# Side-chain swaps in an antibody Fv against a phage protein

The site on this phage protein posed a problem of mixed chemistry: nonpolar side chains on its helices, strands and loops lay among polar and charged groups that are costly to bury without a partner. All structures and outcomes here were computed predictions, and none was measured in a laboratory.

Target sequence: MKIKIEKEMNLPELIQWAWDNPKLSGNKRFYSNDVERNCCVTFDVDSILCNVTGYVSINDKFTVQEEI

Starting Fv: VH: EVQLLESGGGLVQPGGSLRLSCAASGFTFSDYSMAWVRQAPGKGLEWVSLLKAVTGSTYYADSVKGRFTISRDNSKNTLFLQMNRLRVEDTAVYFCVRLARYSPGVADLWGRGTLVTVSS VL: DIQMTQSPSTLSASVGDRVTMTCRASQTIYGLLAWYQQKPGKAPKLLIYQASKLQSGIPSRFSGSGSGTEFTLTISSLQPDDVATYYCQQNFQPATFGLGTKVEIK

Computed backbone of the complex, before any changes:
Amino acid sequence: MKIKIEKEMNLPELIQWAWDNPKLSGNKRFYSNDVERNCCVTFDVDSILCNVTGYVSINDKFTVQEEI
Amino acid sequence: EVQLLESGGGLVQPGGSLRLSCAASGFTFSDYSMAWVRQAPGKGLEWVSLLKAVTGSTYYADSVKGRFTISRDNSKNTLFLQMNRLRVEDTAVYFCVRLARYSPGVADLWGRGTLVTVSS
Amino acid sequence: DIQMTQSPSTLSASVGDRVTMTCRASQTIYGLLAWYQQKPGKAPKLLIYQASKLQSGIPSRFSGSGSGTEFTLTISSLQPDDVATYYCQQNFQPATFGLGTKVEIK
């Protein structure tokens, strides 16, 4: 049985995680946990290029899922 | 021993072509994104190209787009840079670099470099 | 395109001095900055990544700080072995180096 856990990350942590996890991050959208920011972070298919749409604060957090 | 070793540099006329090679040893080459960084004589460092390990996606500096092609052969543990339509301003030492897996875009292993001279 | 500005271009100091150099980005790179040391005729060597994380094997007299657009590399007590050119590199988007700070001993 696979168990999924959630991790909360700031932007530098998210970028580092995306480099390590291209299958989970490529062509995926990651939204700030603060829903009123309308902020989206995306990565290209192999997570080389990071694109930010909207405003990202240093304190913004993003939630990602991992399997155990 | 973990190392990168560049070859294929030399003297070439403007408009010519050169192919650089980088032999990797001592680590699982196919697991790592690779890049080329160059340094003109007496100048600073310039990022030239990037090749991501898994999908083969590439990035090129604007100064080399359309002229340079990065590629790899994982069966030979070798990274390549095909340089076409060379210009005098491409004269530099070209470093092969391995990108760290613990931080995006960070070069944690460098080769010794190979000199490319473009002149008439 | 993110421009990286290093200052000063050349820095002269005595052995034992505290040395500080700066790197400024044209837009926020958050904390995605690396510092490299290059001695004449040699390849660069990674010192610091993510602004403040010391690479394995680098002496603790090297430290980095900063976030957003302003970053600092500090050598707490300059040694003769530290004569080199120091480059910053942003890795928020591929990927730009500063022009370097050359460190010399008086």
């Amino acid at each position: 049985m696979k168990i999924k856990i959630e991790k909360e990350m700031n932007l530098p942590e998210l970028i580092q995680w995306a480099w390590d996890n291209p299958k989970l991050s490529g062509n995926k959208r990651f939204y700030s946990n603060d829903v009123e920011r309308n902020c989206c972070v995306t990565f290209d298919v192999d997570s080389i290029l990071c694109n930010v749409t909207g405003y990202v604060s240093i304190n913004d957090k993003f939630t990602v899922q991992e399997e155990i | 021993e973990v190392q990168l070793l560049e070859s294929g540099g030399g003297l070439v006329q403007p408009g010519g072509s050169l192919r650089l090679s980088c032999a990797a040893s001592g680590f699982t080459f196919s697991d790592y994104s690779m890049a080329w960084v160059r340094q003109a004589p007496g100048k600073g460092l310039e990022w030239v190209s990037l090749l991501k390990a898994v999908t083969g996606s590439t990035y090129y500096a604007d100064s080399v787009k359309g002229r340079f092609t990065i590629s790899r052969d994982n069966s030979k543990n070798t990274l390549f840079l095909q340089m076409n339509r060379l210009r005098v301003e491409d004269t530099a030492v070209y470093f092969c670099v391995r990108l760290a897996r613990y931080s995006p875009g960070v070069a944690d292993l460098w080769g010794r470099g190979t000199l490319v001279t473009v002149s008439s | 395109d993110i421009q990286m500005t290093q200052s000063p271009s050349t820095l002269s100091a005595s052995v034992g001095d505290r040395v500080t150099m700066t790197c400024r980005a044209s837009q926020t790179i958050y904390g995605l900055l690396a510092w490299y040391q290059q001695k004449p005729g040699k390849a660069p060597k990674l010192l610091i990544y993510q602004a403040s994380k010391l690479q394995s094997g680098i002496p603790s007299r090297f430290s980095g700080s900063g976030s957003g657009t302003e970053f600092t590399l500090t050598i707490s007590s300059l040694q003769p072995d530290d004569v080199a050119t120091y480059y910053c590199q942003q890795n928020f988007q591929p990927a730009t180096f500063g022009l370097g700070t050359k460190v010399e001993i008086k």

Residues were numbered sequentially along each chain. Each design was made from, and compared with, the best one so far, called the reference. The starting Fv, the first reference, could not be placed reliably on the target.

## Heavy-chain Gly105Ala

For Gly105Ala, in CDR-H3, the predicted verdict was a roughly equivalent binder. The added methyl group left the binding mode unresolved, so no contacts could be compared. Glycine was kept.

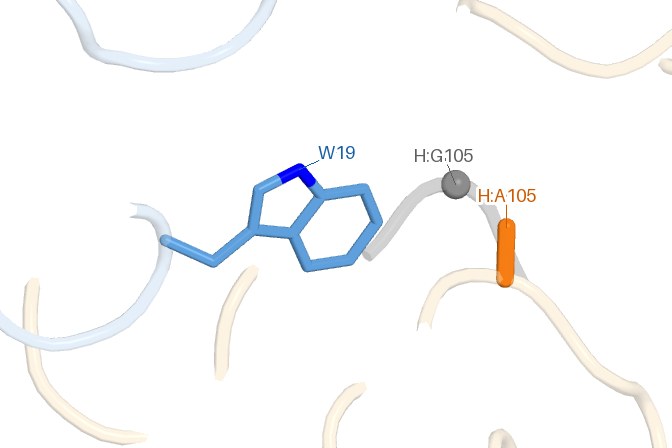
Heavy-chain Gly105Ala near target Trp19, with the old side chain in gray, the new one in orange and target residues in blue. Here and below, any dashes link polar atoms that lie close in one sampled model; the text goes by what most predictions agree on, which may be fewer bonds.

## Heavy-chain Thr55Tyr

The outcome of Thr55Tyr, in CDR-H2, was a predicted gain in binding. A defined pose emerged, with the tyrosine against target Pro22 and Lys23. Its larger surface probably suited the proline ring and the lysine's aliphatic stem. This design became the reference.

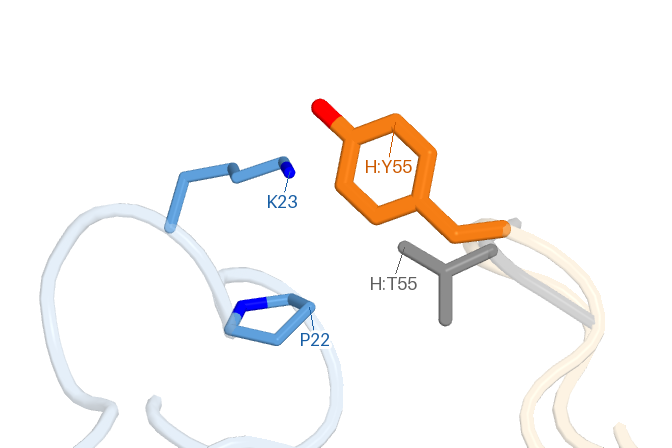
Heavy-chain Thr55Tyr with target Pro22 and Lys23, the old binder superimposed on the new pose.

## Light-chain Gln93Val

Gln93Val, in CDR-L3, greatly improved modelled engagement of the target. Glutamine had hydrogen-bonded to the backbone of target Cys50; valine instead packed against target Ile48 and Leu49, suggesting that nonpolar contact was worth more here. Heavy-chain Pro104 also reached target Pro12, although light-chain Phe92 and Pro94 gave up some packing. The swap was carried forward.

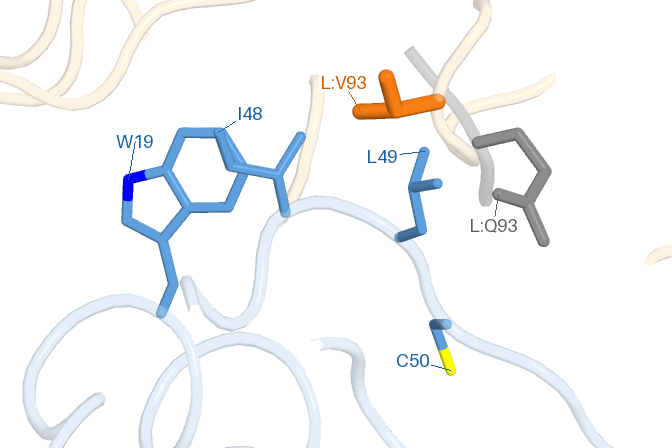
Light-chain Gln93Val with target Trp19, Ile48, Leu49 and Cys50.

## Heavy-chain Ser103Leu

Ser103Leu, in CDR-H3, was predicted to leave the Fv binding far less tightly. Serine had only grazed target Gln16, yet with leucine no reliable pose remained. The loop may have lacked room for a bulky nonpolar group. Serine stayed.

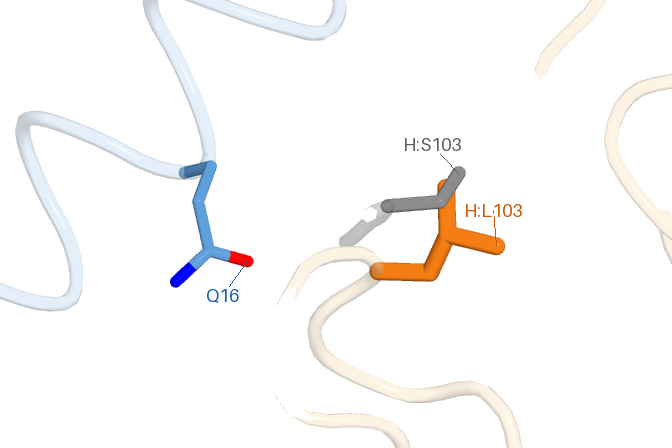
Heavy-chain Ser103Leu beside target Gln16.

## Light-chain Tyr30Leu

The computed verdict on Tyr30Leu, in CDR-L1, was a severely impaired binder. Leucine touched the same target residues as tyrosine (Leu11, Val52 and Val56), and heavy-chain Lys52 gained a hydrogen bond to the backbone of target Ser47. These contacts did not explain the loss, though leucine may have covered the patch less fully. Tyrosine was retained.

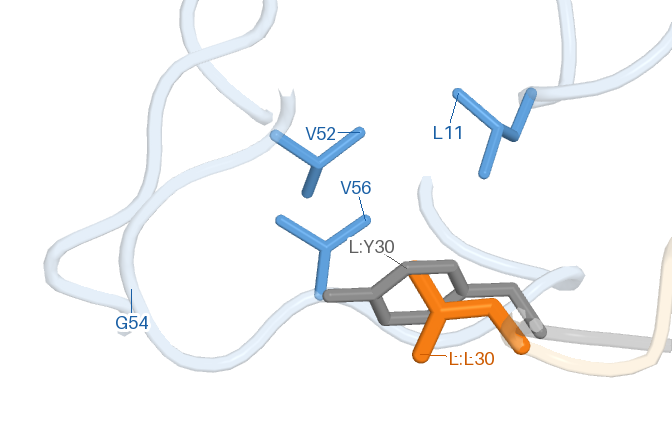
Light-chain Tyr30Leu with target Leu11, Val52, Gly54 and Val56.

## Heavy-chain Pro104Leu

Pro104Leu, in CDR-H3, brought a large loss of predicted binding. Proline had rested on target Pro12 and Ile15; leucine lay on Ile15 and Gln16, hydrogen-bonding to the latter through its own backbone. Heavy-chain Lys52 gained a salt bridge with target Asp46, but heavy-chain Ser33 lost its hydrogen bond and packing with target Trp19. Proline's rigidity may have held the loop in a better fit, and the reference stood.

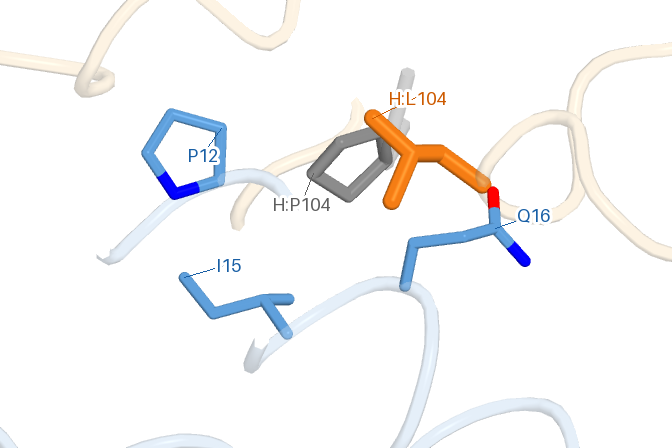
Heavy-chain Pro104Leu with target Pro12, Ile15 and Gln16.

## Light-chain Tyr30His

The outcome of Tyr30His for modelled engagement was a large loss. Tyrosine's packing on target Leu11, Val52 and Val56 gave way to an uncertain binding mode. The smaller, more polar imidazole ring was presumably a poor match for this aliphatic patch. The swap was dropped.

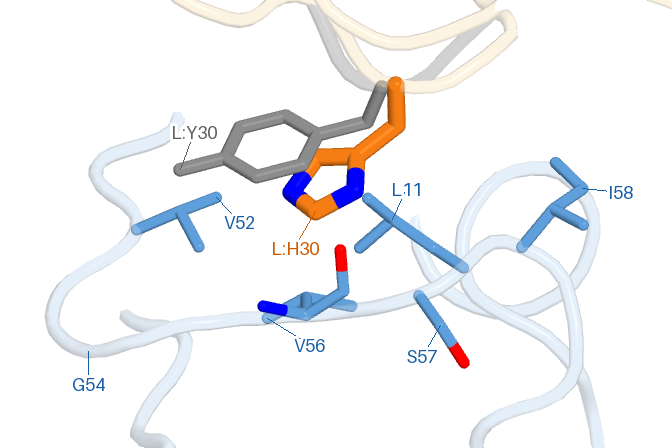
Light-chain Tyr30His, overlaid on the earlier pose, with target Leu11, Val52, Gly54, Val56, Ser57 and Ile58.

## Light-chain Gly31Trp

Gly31Trp, in CDR-L1, was expected to tighten binding. Glycine had made no consistent contact, whereas the indole spanned target Leu11, Pro12, Val56, Ser57 and Ile58, apparently covering unused, mostly nonpolar surface. Light-chain Tyr30 also gained a hydrogen bond to the backbone of target Gly54, light-chain Phe92 regained target Val52, and heavy-chain Pro104 reached target Gln16. This design became the reference.

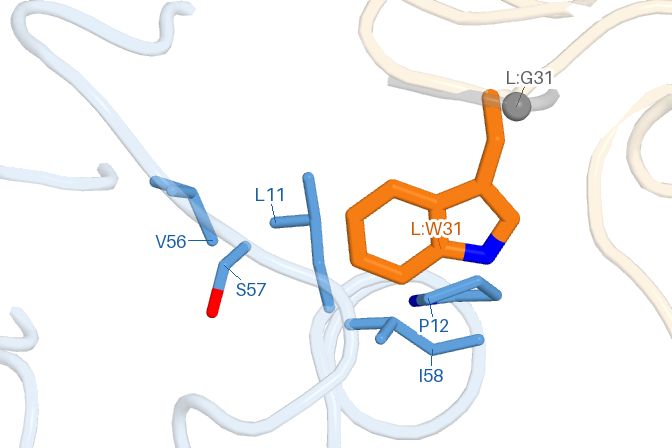
Light-chain Gly31Trp with target Leu11, Pro12, Val56, Ser57 and Ile58.

## Heavy-chain Pro104Asp

For Pro104Asp, the prediction was a much poorer binder. Proline had packed against target Pro12, Ile15 and Gln16; with aspartate, the Fv could no longer be placed reliably. The swap removed a backbone constraint and introduced a charge beside largely nonpolar surface, and either could have contributed. Proline stayed.

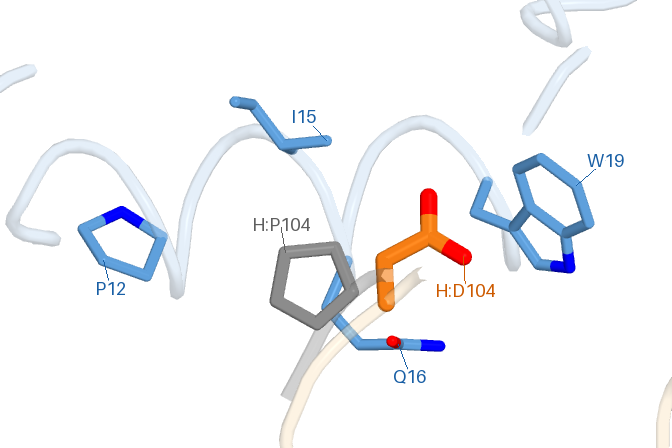
Heavy-chain Pro104Asp, overlaid on the earlier pose, with target Pro12, Ile15, Gln16 and Trp19.

## Heavy-chain Tyr55Ile

Tyr55Ile produced no real change in predicted binding. Isoleucine kept the contact with target Pro22 and exchanged Lys23 for Asp46, while heavy-chain Val54 lost contact with target Asp20 and Pro22. An aromatic ring thus seemed dispensable here, but with nothing gained, tyrosine was kept.

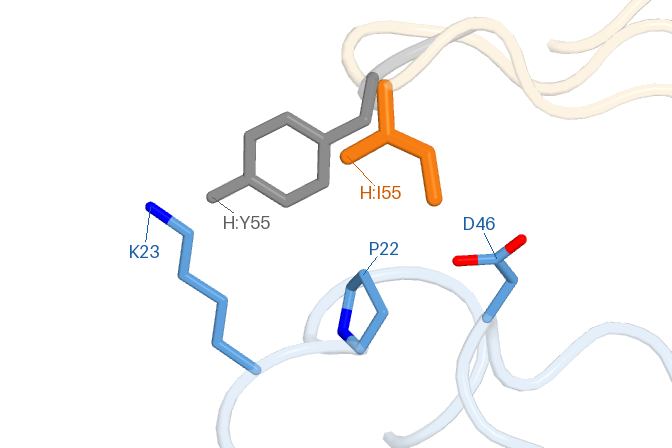
Heavy-chain Tyr55Ile with target Pro22, Lys23 and Asp46.

## Heavy-chain Ser33Leu

Ser33Leu, in CDR-H1, sharply reduced modelled engagement. Leucine still packed on target Trp19 but could not reproduce serine's hydrogen bond to it. The pose shifted: heavy-chain Lys52 lost its bond to the Trp19 backbone, and heavy-chain Ser57 and Tyr59 left target Asp46 and Leu49, respectively. Both small size and a hydroxyl may have mattered, and serine was retained.

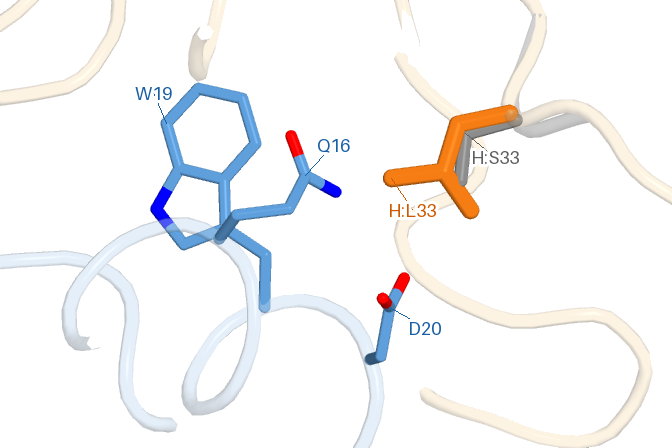
Heavy-chain Ser33Leu with target Gln16, Trp19 and Asp20, the old binder superimposed on the new pose.

## Light-chain Tyr30Val

Tyr30Val left the Fv binding far less tightly in the prediction. Valine kept target Leu11 but lost Val52, Val56 and the bond to the Gly54 backbone, meeting Pro12 and Ile15 in a shifted pose. Heavy-chain Ser33 separated from target Trp19, and heavy-chain Lys52 from target Ile48. Like leucine and histidine, valine probably lacked tyrosine's reach. The reference was unchanged.

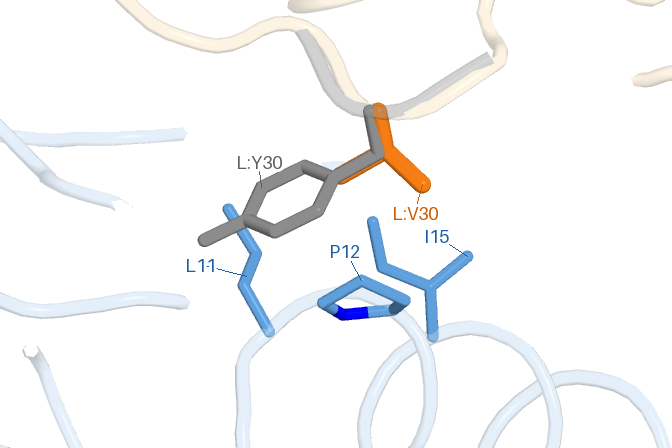
Light-chain Tyr30Val with target Leu11, Pro12 and Ile15, the old binder superimposed on the new pose.

## Heavy-chain Leu50Tyr

The computed verdict on Leu50Tyr, in CDR-H2, was an approximately equivalent binder. Leucine had packed against target Trp19, which tyrosine only brushed. A new hydrogen bond from heavy-chain Lys52 to the backbone of target Ser47 may have compensated. Leucine was kept.

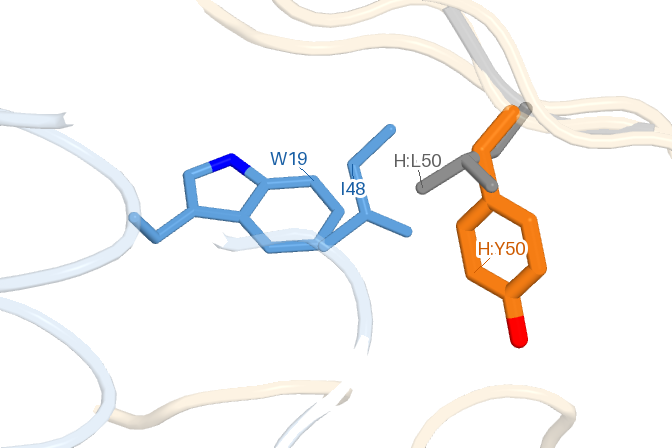
Heavy-chain Leu50Tyr with target Trp19 and Ile48.

## Heavy-chain Tyr55Phe

The outcome of Tyr55Phe was a loss of predicted binding. Phenylalanine contacted target Pro22 and Lys23 as tyrosine had, and heavy-chain Ser57 gained target Ile48. The contacts did not account for the decline, and the missing hydroxyl was an incomplete explanation, since isoleucine had been tolerated. Tyrosine stayed.

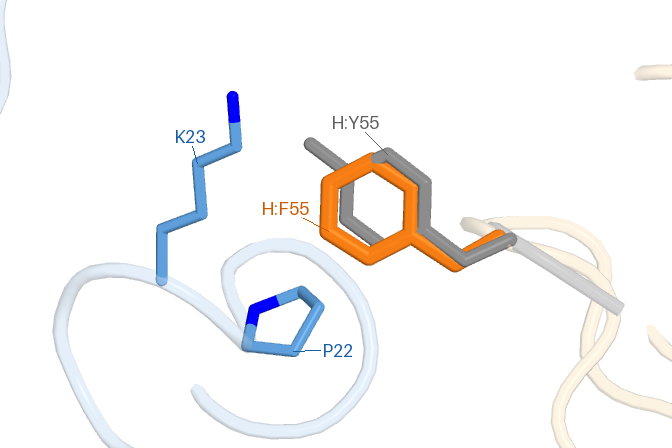
Heavy-chain Tyr55Phe with target Pro22 and Lys23.

## Heavy-chain Pro104Met

For modelled engagement, Pro104Met was a large loss. Methionine kept target Ile15 and Gln16, added Trp19 and hydrogen-bonded to Gln16 through its own backbone, while heavy-chain Ser57 gained target Ile48. As with leucine, however, contact with target Pro12 disappeared. All three replacements pointed to a need for proline's compact, rigid ring, and the swap was not kept.

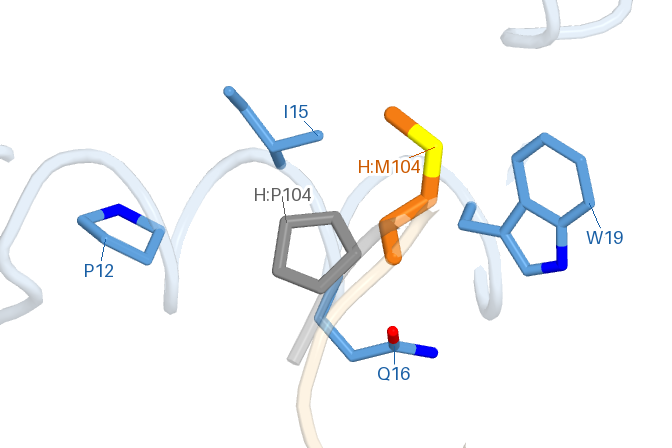
Heavy-chain Pro104Met with target Pro12, Ile15, Gln16 and Trp19.

## The best design and what the target favored

The best design combined heavy-chain Thr55Tyr with light-chain Gln93Val and Gly31Trp. It had a confidently modelled interface and was predicted to bind far better than the starting Fv.

Final Fv: VH: EVQLLESGGGLVQPGGSLRLSCAASGFTFSDYSMAWVRQAPGKGLEWVSLLKAVYGSTYYADSVKGRFTISRDNSKNTLFLQMNRLRVEDTAVYFCVRLARYSPGVADLWGRGTLVTVSS VL: DIQMTQSPSTLSASVGDRVTMTCRASQTIYWLLAWYQQKPGKAPKLLIYQASKLQSGIPSRFSGSGSGTEFTLTISSLQPDDVATYYCQQNFVPATFGLGTKVEIK

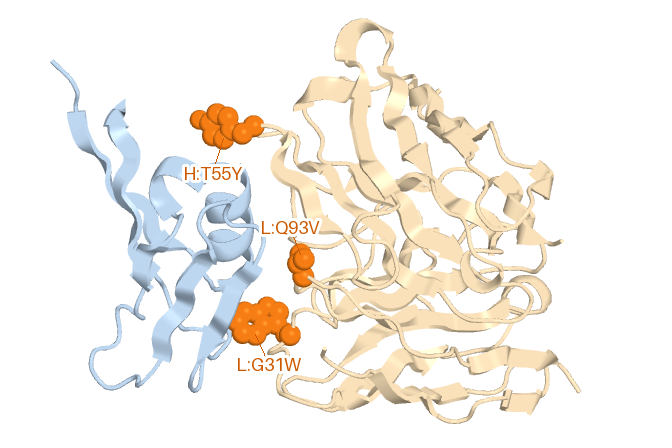
The final complex, with the target in pale blue, the binder in pale orange and side chains that differ from the start as orange spheres.

The predictions favored broad aromatic cover of the patch around target Leu11 and Val56, supplied by light-chain Tyr30 and Trp31, and a compact nonpolar side chain, light-chain Val93, against target Trp19, Ile48 and Leu49. Target Trp19 was also surrounded by heavy-chain Ser33, Leu50, Lys52 and Leu99, with the small, hydrogen-bonding serine preferred to leucine at position 33. Heavy-chain Pro104 best suited the helical face formed by target Pro12, Ile15 and Gln16. Beside target Pro22, heavy-chain position 55 accepted tyrosine or isoleucine, with phenylalanine less favored.

The predictions argued against shrinking light-chain Tyr30, replacing heavy-chain Pro104 or putting leucine in place of heavy-chain Ser33 or Ser103. Added nonpolar bulk appeared to help where it reached uncovered surface without disturbing the existing fit, and an extra hydrogen bond or salt bridge did not by itself signal a better design.